Interviewer: What chemical problem does this site pose?

Designer: A binder has to cover exposed tyrosine rings while satisfying the backbone groups and charged side chains around them. The target is a pentapeptide repeat-containing protein from the Rhizobium/Agrobacterium group, and the binder is a nanobody. All structures here are predicted, and the binding outcomes are computed from them rather than measured.

Interviewer: The target sequence is: MQCCSPAKPLVMTCYPKPHNIRERYAAGERHFADLDDDDDCYYDLTGADLRGAVFCGSRFIGDFTNANLEGADFSGCPIKTSIFTGAKLANATFYQASICGTNFLGADLRGANFLEADYYGYRFKSGDLPDH

The starting nanobody is: QVQLQESGGGLVQAGGSLRLSCAASGTIFSIILMGWYRQAPGKEREFVAAILRSGSTNYADSVKGRFTISRDNAKNTVYLQMNSLKPEDTAVYYCAVFALDEATGAIYEYWGQGTQVTVSS

Structure prediction before any mutation:
Amino acid sequence: MQCCSPAKPLVMTCYPKPHNIRERYAAGERHFADLDDDDDCYYDLTGADLRGAVFCGSRFIGDFTNANLEGADFSGCPIKTSIFTGAKLANATFYQASICGTNFLGADLRGANFLEADYYGYRFKSGDLPDH
Amino acid sequence: QVQLQESGGGLVQAGGSLRLSCAASGTIFSIILMGWYRQAPGKEREFVAAILRSGSTNYADSVKGRFTISRDNAKNTVYLQMNSLKPEDTAVYYCAVFALDEATGAIYEYWGQGTQVTVSS
């Protein structure tokens, strides 16, 4: 059960990945199983509207600062060091996700599901939430 | 900079008890998780127990019912009460502290030097 070791500072070591996720979502796509964390590079999704998006099948790093992720599905996703500062995550699910290094400061977690998410070996129980 | 002071290890006979302590000092950061991990010779480090700032706890299946983790938030200290010790519990026990820099959102992990626990049969 290896989460984040060693942890890195928030400062990222590479440019944001080029991506078209916003365009794909606007065109009606909801399943993003093709994302990666190559070279520890991240997807810039700050402020994005990604309500109901499903990220299952991907291992990636996302900057979701102030994004709308209501009802989004991160189940089983390895998303270590992702940023959810100020994100709208009502009813989102992180069931069995790997979330080491991920912060939720100021996020709306009403109804969010973290059951069995992994956080440095701590496995969330029903009703547990990370610091937010 | 967080500094960790571990104590409480040692040699004990099977069925005995030990209490580990780990005090974190020197931080302006929020300590969001404190935990204990162990590594036996020739094996990978494994999760033992951790406690969230809220007080919620989690334990490895191998120690449930025998070990109790607690924290004193005023002292930034985490404790592991280890009862009914078995030879299989023999390992170096490491305290870990996970601190959030609220200005940047980064989470830093800090590890103790390790303390030996030896359970003789």
């Amino acid at each position: 059960m290896q989460c984040c070791s060693p942890a890195k500072p928030l400062v990222m070591t590479c440019y944001p990945k080029p991506h078209n996720i916003r365009e794909r979502y606007a065109a009606g796509e909801r399943h993003f199983a093709d994302l990666d964390d190559d070279d520890d590079c991240y997807y810039d999704l700050t402020g994005a509207d990604l309500r109901g998006a499903v990220f299952c099948g991907s291992r990636f790093i996302g900057d979701f600062t102030n994004a709308n992720l209501e009802g989004a599905d991160f189940s089983g996703c390895p998303i270590k060091t992702s940023i959810f500062t100020g994100a709208k995550l009502a009813n989102a699910t992180f069931y069995q996700a790997s979330i080491c290094g991920t912060n939720f400061l100021g996020a709306d977690l009403r109804g969010a599901n973290f059951l069995e998410a992994d956080y440095y070996g701590y496995r969330f129980k029903s009703g547990d939430l990370p610091d937010h | 900079q967080v500094q960790l002071q571990e104590s409480g290890g040692g040699l004990v006979q099977a069925g005995g008890s030990l209490r580990l302590s780990c005090a974190a000092s020197g931080t302006i950061f929020s300590i969001i998780l404190m935990g204990w991990y162990r590594q036996a010779p020739g094996k990978e480090r494994e999760f033992v127990a951790a406690i969230l700032r809220s007080g919620s706890t989690n334990y490895a299946d191998s120690v449930k019912g025998r070990f109790t983790i607690s924290r004193d938030n005023a002292k930034n200290t985490v404790y592991l009460q280890m009862n009914s010790l078995k030879p299989e519990d023999t390992a170096v026990y490491y305290c870990a502290v996970f601190a959030l820099d609220e200005a940047t959102g980064a989470i830093y992990e800090y590890w103790g030097q390790g303390t030996q626990v030896t359970v003789s049969s």

How do they meet?

Designer: Numbering runs sequentially along each chain, with no antibody scheme. The nanobody's Leu33, Phe47, Ala50, Leu52, Phe98 and Ile107 gather around the target stretch from Tyr119 to Tyr122, while its Tyr37, Thr57 and Asn58 supply hydrogen bonds. Each step mutates the template, meaning the best nanobody so far.

Interviewer: How would you describe the impact of G105F and I107L, both in CDR3?

Designer: Strongly negative, by prediction. Phe105 reaches target Ile83 but loses glycine's backbone hydrogen bond to target Asn103. Leu107 keeps target Tyr120 and lets go of Gly101. Either loss could matter.

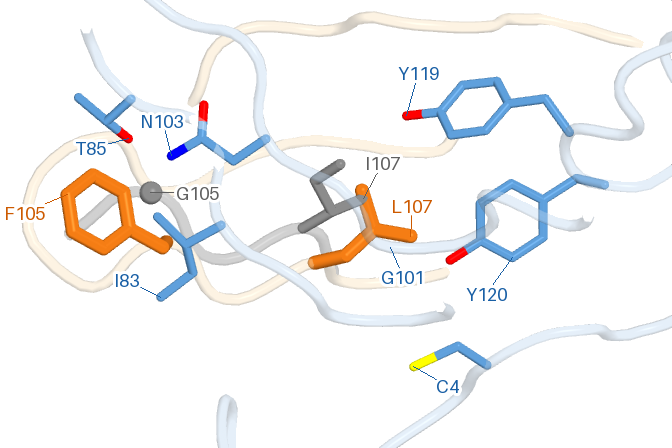
G105F and I107L near target Ile83, Gly101, Asn103 and Tyr120, with old side chains gray, new ones orange and target residues blue. Here and below, any dashes link polar atoms that lie close in one sampled model; the text counts only contacts that most of the models share.

Interviewer: Does a variant with T57E in CDR2 and F98R in CDR3 bind less well than the template?

Designer: Yes, it is predicted to bind far less well. Thr57's backbone bonds to target Lys125 and Phe98 rests against target Tyr120, but the variant has no reliable pose. Burying a charge in place of that ring may be costly.

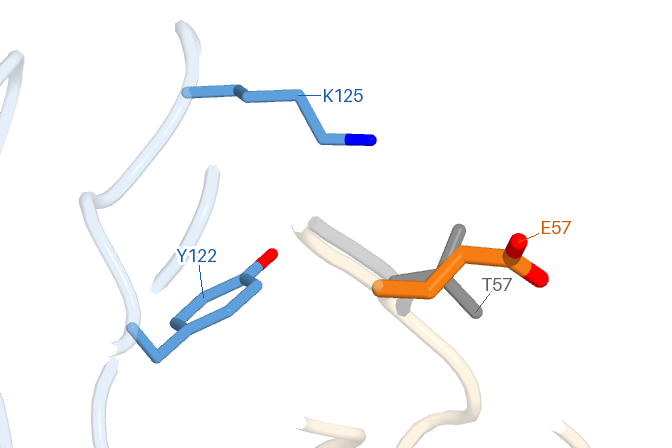
T57E beside target Tyr122 and Lys125.

Interviewer: What do G105W and E109S in CDR3 do to affinity?

Designer: They sharply reduce predicted affinity. Trp105 keeps the backbone bond and adds target Thr85 and Leu105, while binder Glu102 loses that leucine. Position 109 stays marginal. The indole may displace its neighbour, but the contacts hardly explain so large a drop.

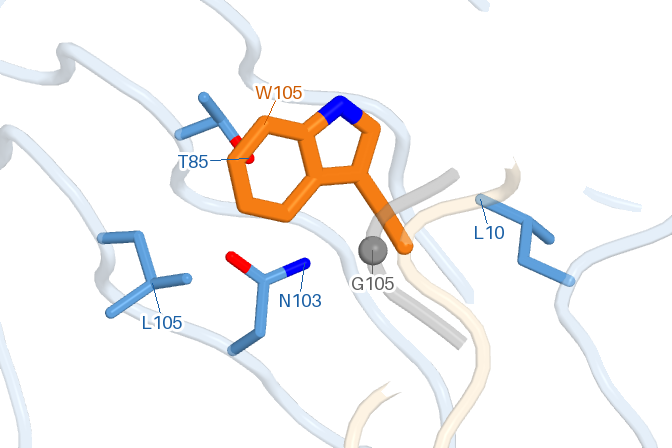
G105W with target Thr85, Asn103 and Leu105.

Interviewer: Would a variant with L33F, L52V and Y108R, one in each CDR, outcompete the template?

Designer: No, it is expected to lose badly, and cannot be placed with confidence. In the template, both leucines touch target Tyr119 and Tyr122, and Tyr108 meets target Pro9. Enlarging one leucine while shrinking the other may spoil the fit around the rings.

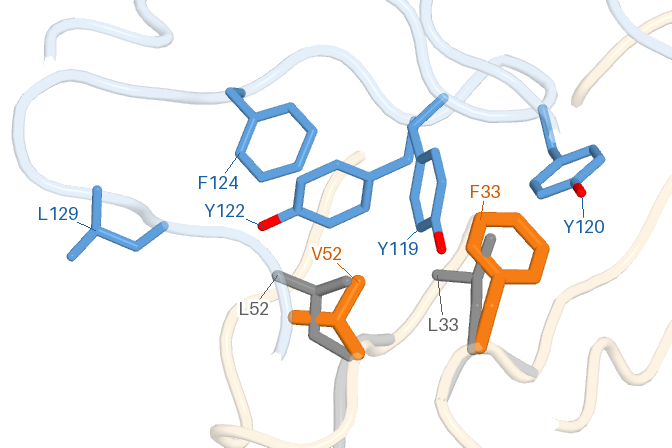
L33F and L52V laid onto the earlier design's pose, near target Tyr119, Tyr120 and Tyr122.

Interviewer: Is A106L with E109D, in CDR3, affinity-enhancing, reducing or neutral?

Designer: Neutral in the prediction, so the template stays. Leu106 touches target Pro9 as alanine does, and Asp109 settles against target Pro6, which glutamate only grazes. This edge seems tolerant of modest changes.

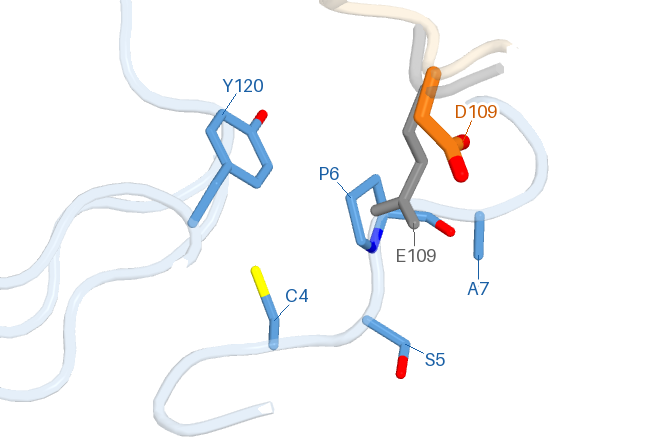
E109D near target Cys4, Ser5 and Pro6.

Interviewer: After L52F and T57A in CDR2, does binding go down?

Designer: No, predicted binding goes up, and this becomes the template. Phe52 keeps target Tyr119 and Tyr122 and adds Phe124 and Pro130, so a broad ring plausibly suits this aromatic and proline surface. Ala57 retains the bond to target Lys125, which needs only its backbone.

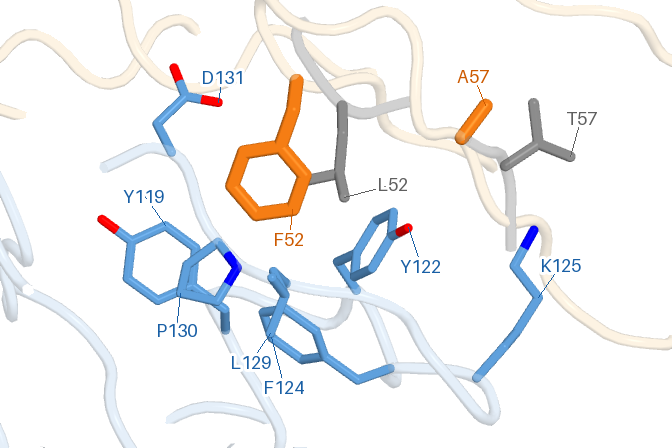
L52F and T57A among target Tyr119, Tyr122, Phe124, Lys125 and Pro130.

Interviewer: What is the impact of F52V with E109D?

Designer: Most likely very negative, going by the model. Val52 holds only target Tyr122, and Asp109 loses this template's hydrogen bond to the backbone of target Ala7. Since E109D is tolerated in an earlier pairing, I suspect the missing ring more.

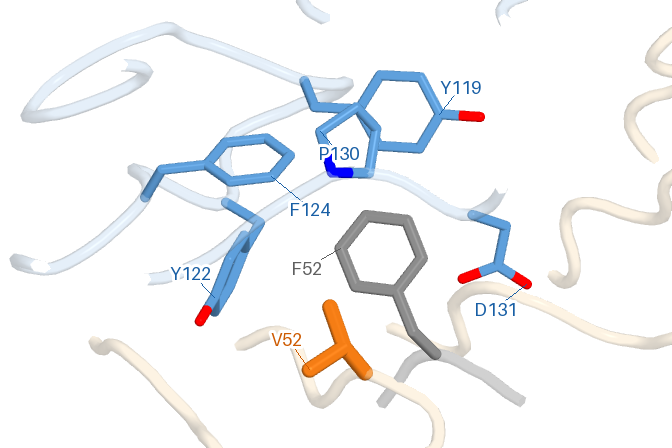
F52V with target Tyr119, Tyr122, Phe124 and Pro130.

Interviewer: Does the variant with L33R in CDR1 and N58S in CDR2 bind less well?

Designer: Yes, much less well by prediction, and its pose is uncertain. Arginine brings charge to where Leu33 covers target Tyr119 and Tyr120. Serine may be too short to copy Asn58's bond to the backbone of target Arg123.

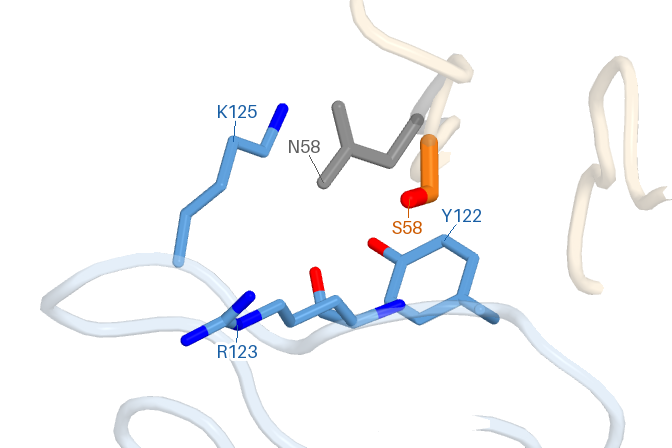
N58S laid onto the earlier design's pose, beside target Tyr122, Arg123 and Lys125.

Interviewer: What do I32L in CDR1 and I107E in CDR3 do to affinity?

Designer: They greatly reduce computed affinity, leaving no trustworthy pose. Ile32 touches target Asp131, and Ile107 lies against target Gly101 and Tyr120. A carboxylate at 107 would probably shed water without finding a compensating charge.

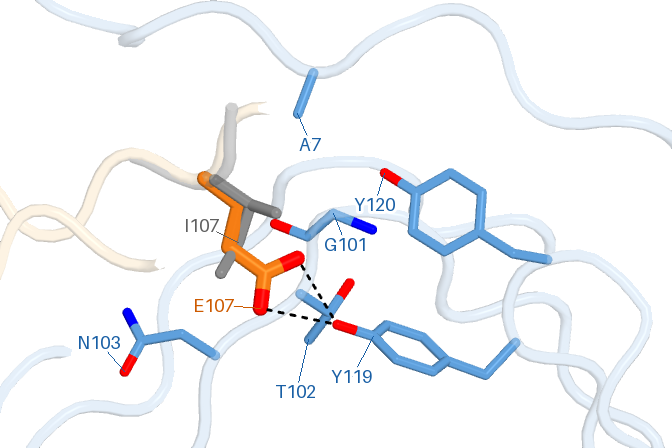
I107E near target Gly101, Asn103 and Tyr120.

Interviewer: Would L33H with S56F, in CDR1 and CDR2, outcompete the template?

Designer: No, it is predicted to lose heavily, with no settled placement. Histidine is more polar than the leucine covering target Tyr119 and Tyr120, and phenylalanine adds bulk where Ser56 just brushes target Tyr122. Either might disrupt the fit.

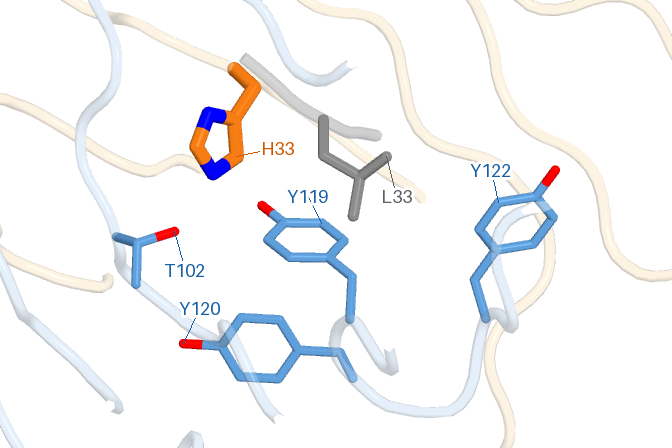
L33H among target Tyr119, Tyr120 and Tyr122.

Interviewer: How would you categorise A50I in CDR2 with E109H in CDR3?

Designer: As strongly affinity-reducing in the model, which offers no dependable pose. Ala50 sits against target Tyr122, perhaps with no room for isoleucine. Histidine may also forfeit Glu109's bond to target Ala7.

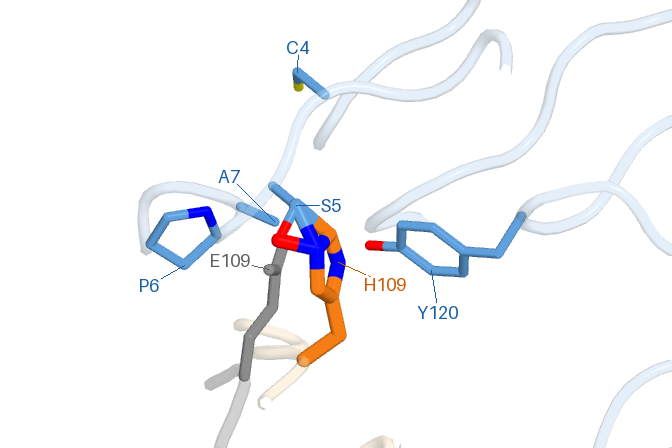
E109H beside target Pro6 and Ala7.

Interviewer: After R53S in CDR2 and A106R in CDR3, does binding fall?

Designer: No, it is predicted to rise, and both mutations join the template. Arg53's salt bridge to target Asp131 gives way to hydrogen bonds from Ser53's side chain and backbone. Position 106 moves from target Pro9 to Met12. Close hydrogen bonds may serve better than an exposed ion pair, though either mutation could be responsible.

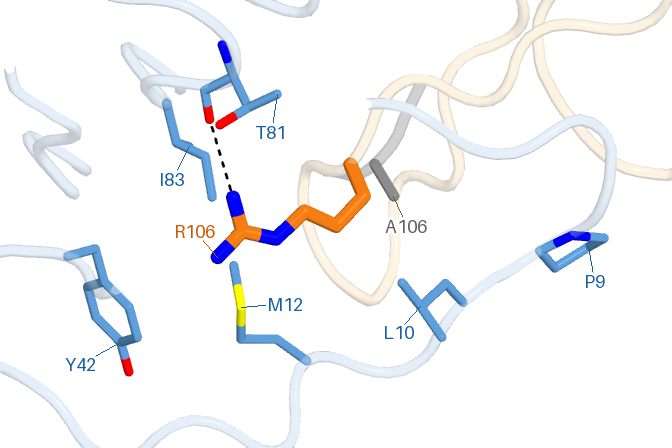
A106R with target Pro9, Leu10 and Met12.

Interviewer: How would you describe the impact of F52L, S53I and E109S?

Designer: Very negative, as modelled. Of the ring's target partners, Leu52 keeps only Tyr122. Ile53 loses serine's bonds to target Asp131, and Ser109 drifts from an already faint contact. Binder Ser56 gains bonds to target Tyr122 and Asp128, apparently too little compensation.

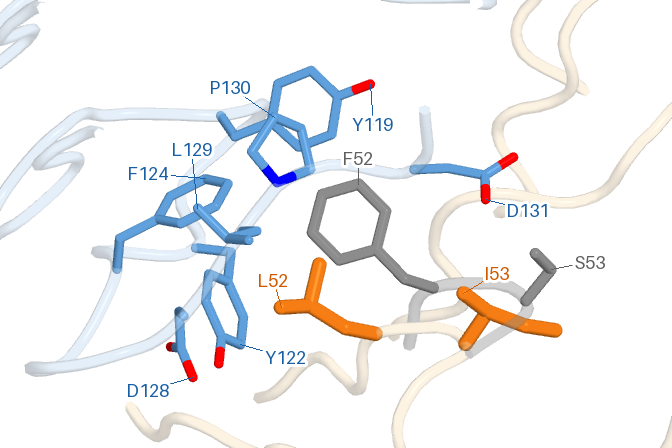
F52L and S53I near target Tyr122, Phe124, Pro130 and Asp131.

Interviewer: Does a variant with S30I and I32S in CDR1, plus G105L in CDR3, bind less well?

Designer: No, it is predicted to bind better, and becomes the template. Ile30 reaches target Leu105, where serine has no steady partner. Ser32 adds a hydrogen bond to the existing contact with target Asp131. The binder's Leu105 covers target Ile83 and Thr85 while preserving the backbone bond to Asn103. Each looks chemically well matched, but their contributions cannot be separated.

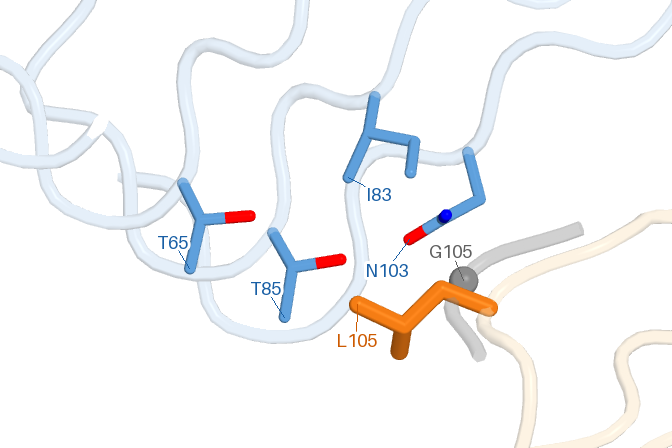
G105L with target Ile83, Thr85 and Asn103.

Interviewer: What do I30R, F52L and S53R do to affinity?

Designer: They reduce predicted affinity. Arg30 leaves target Leu105 for a salt bridge with Asp131, but the hydrogen bonds to that aspartate from binder positions 32 and 53 disappear. Leu52 gains target Asp128 while losing Tyr119, Pro130 and Asp131. The new charge pair seems not to repay those losses.

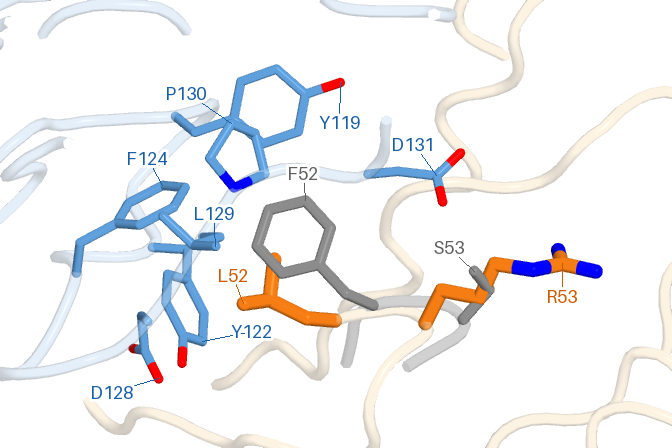
F52L and S53R among target Tyr122, Phe124, Asp128 and Asp131.

Interviewer: Would N58E with L105I outcompete the template?

Designer: No, it is expected to lose by a wide margin. Glu58 forms a salt bridge with target Lys125, but loses the bond to Arg123's backbone and approaches the like-charged Asp128. Ile105 only skims target Ile83, Thr85 and Asn103, without the backbone bond, perhaps because it branches closer to the main chain than leucine.

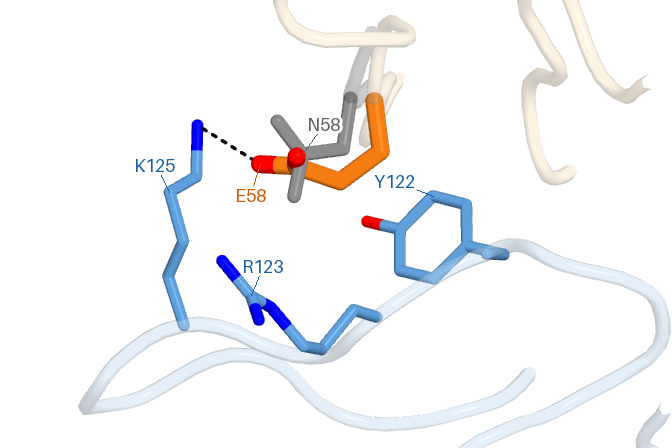
N58E beside target Tyr122, Arg123 and Lys125.

Interviewer: How would you categorise F52L with T104D in CDR3?

Designer: Affinity-reducing, by prediction. Neither residue at 104 makes lasting target contact, while Leu52 gives up target Tyr119, Phe124, Pro130 and Asp131 and picks up Asp128. Binder Ser32 and Ser53 each lose a bond to target Asp131, suggesting that the ring also helps position its neighbours.

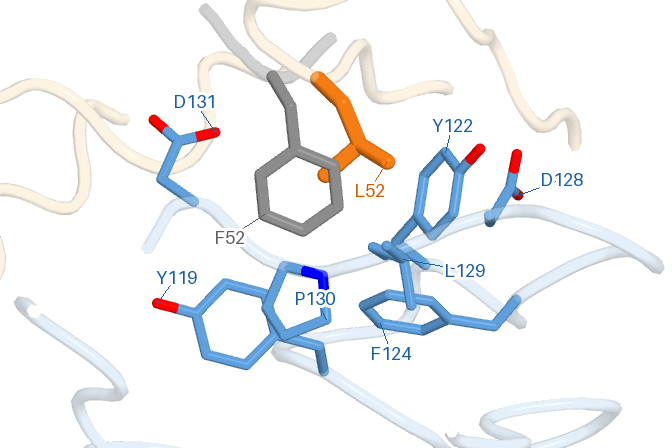
F52L with target Tyr119, Tyr122, Phe124, Asp128 and Pro130.

Interviewer: Which design comes out best overall?

Designer: The one carrying S30I, I32S, L52F, R53S, T57A, G105L and A106R. It is predicted to bind far better than the start, with a confidently modelled interface.

Its sequence is: QVQLQESGGGLVQAGGSLRLSCAASGTIFIISLMGWYRQAPGKEREFVAAIFSSGSANYADSVKGRFTISRDNAKNTVYLQMNSLKPEDTAVYYCAVFALDEATLRIYEYWGQGTQVTVSS

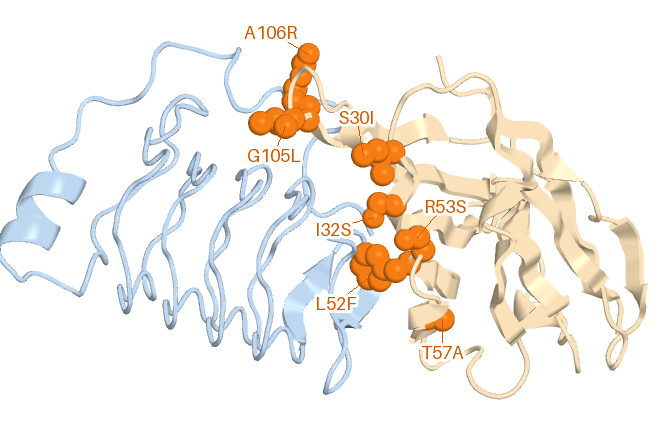
The final complex, with the target pale blue, the binder pale orange and side chains that differ from the start as orange spheres.

Interviewer: What does this target want from a binder?

Designer: The predictions favor nonpolar cover for its tyrosines, supplied by binder Leu33, Phe47, Phe98 and Ile107, with an aromatic ring at 52 that extends to target Phe124 and Pro130. Around that core they favor neutral hydrogen bonding: serines at 32 and 53 for target Asp131, Tyr37 and Asn58 for the target backbone, and the main chain at 57 for target Lys125. On the flank, the preferred design has isoleucine at 30 against target Leu105, and leucine at 105 covering target Ile83 and Thr85 without sacrificing the bond to Asn103.

The warnings are inferences, since the mutations come in groups. The predictions discourage shrinking binder Phe52, putting charge at 33, 98 or 107, enlarging Ala50, replacing Asn58 with serine or glutamate, and placing an aromatic residue or isoleucine at 105. They also argue against gaining a salt bridge at the cost of existing hydrogen bonds.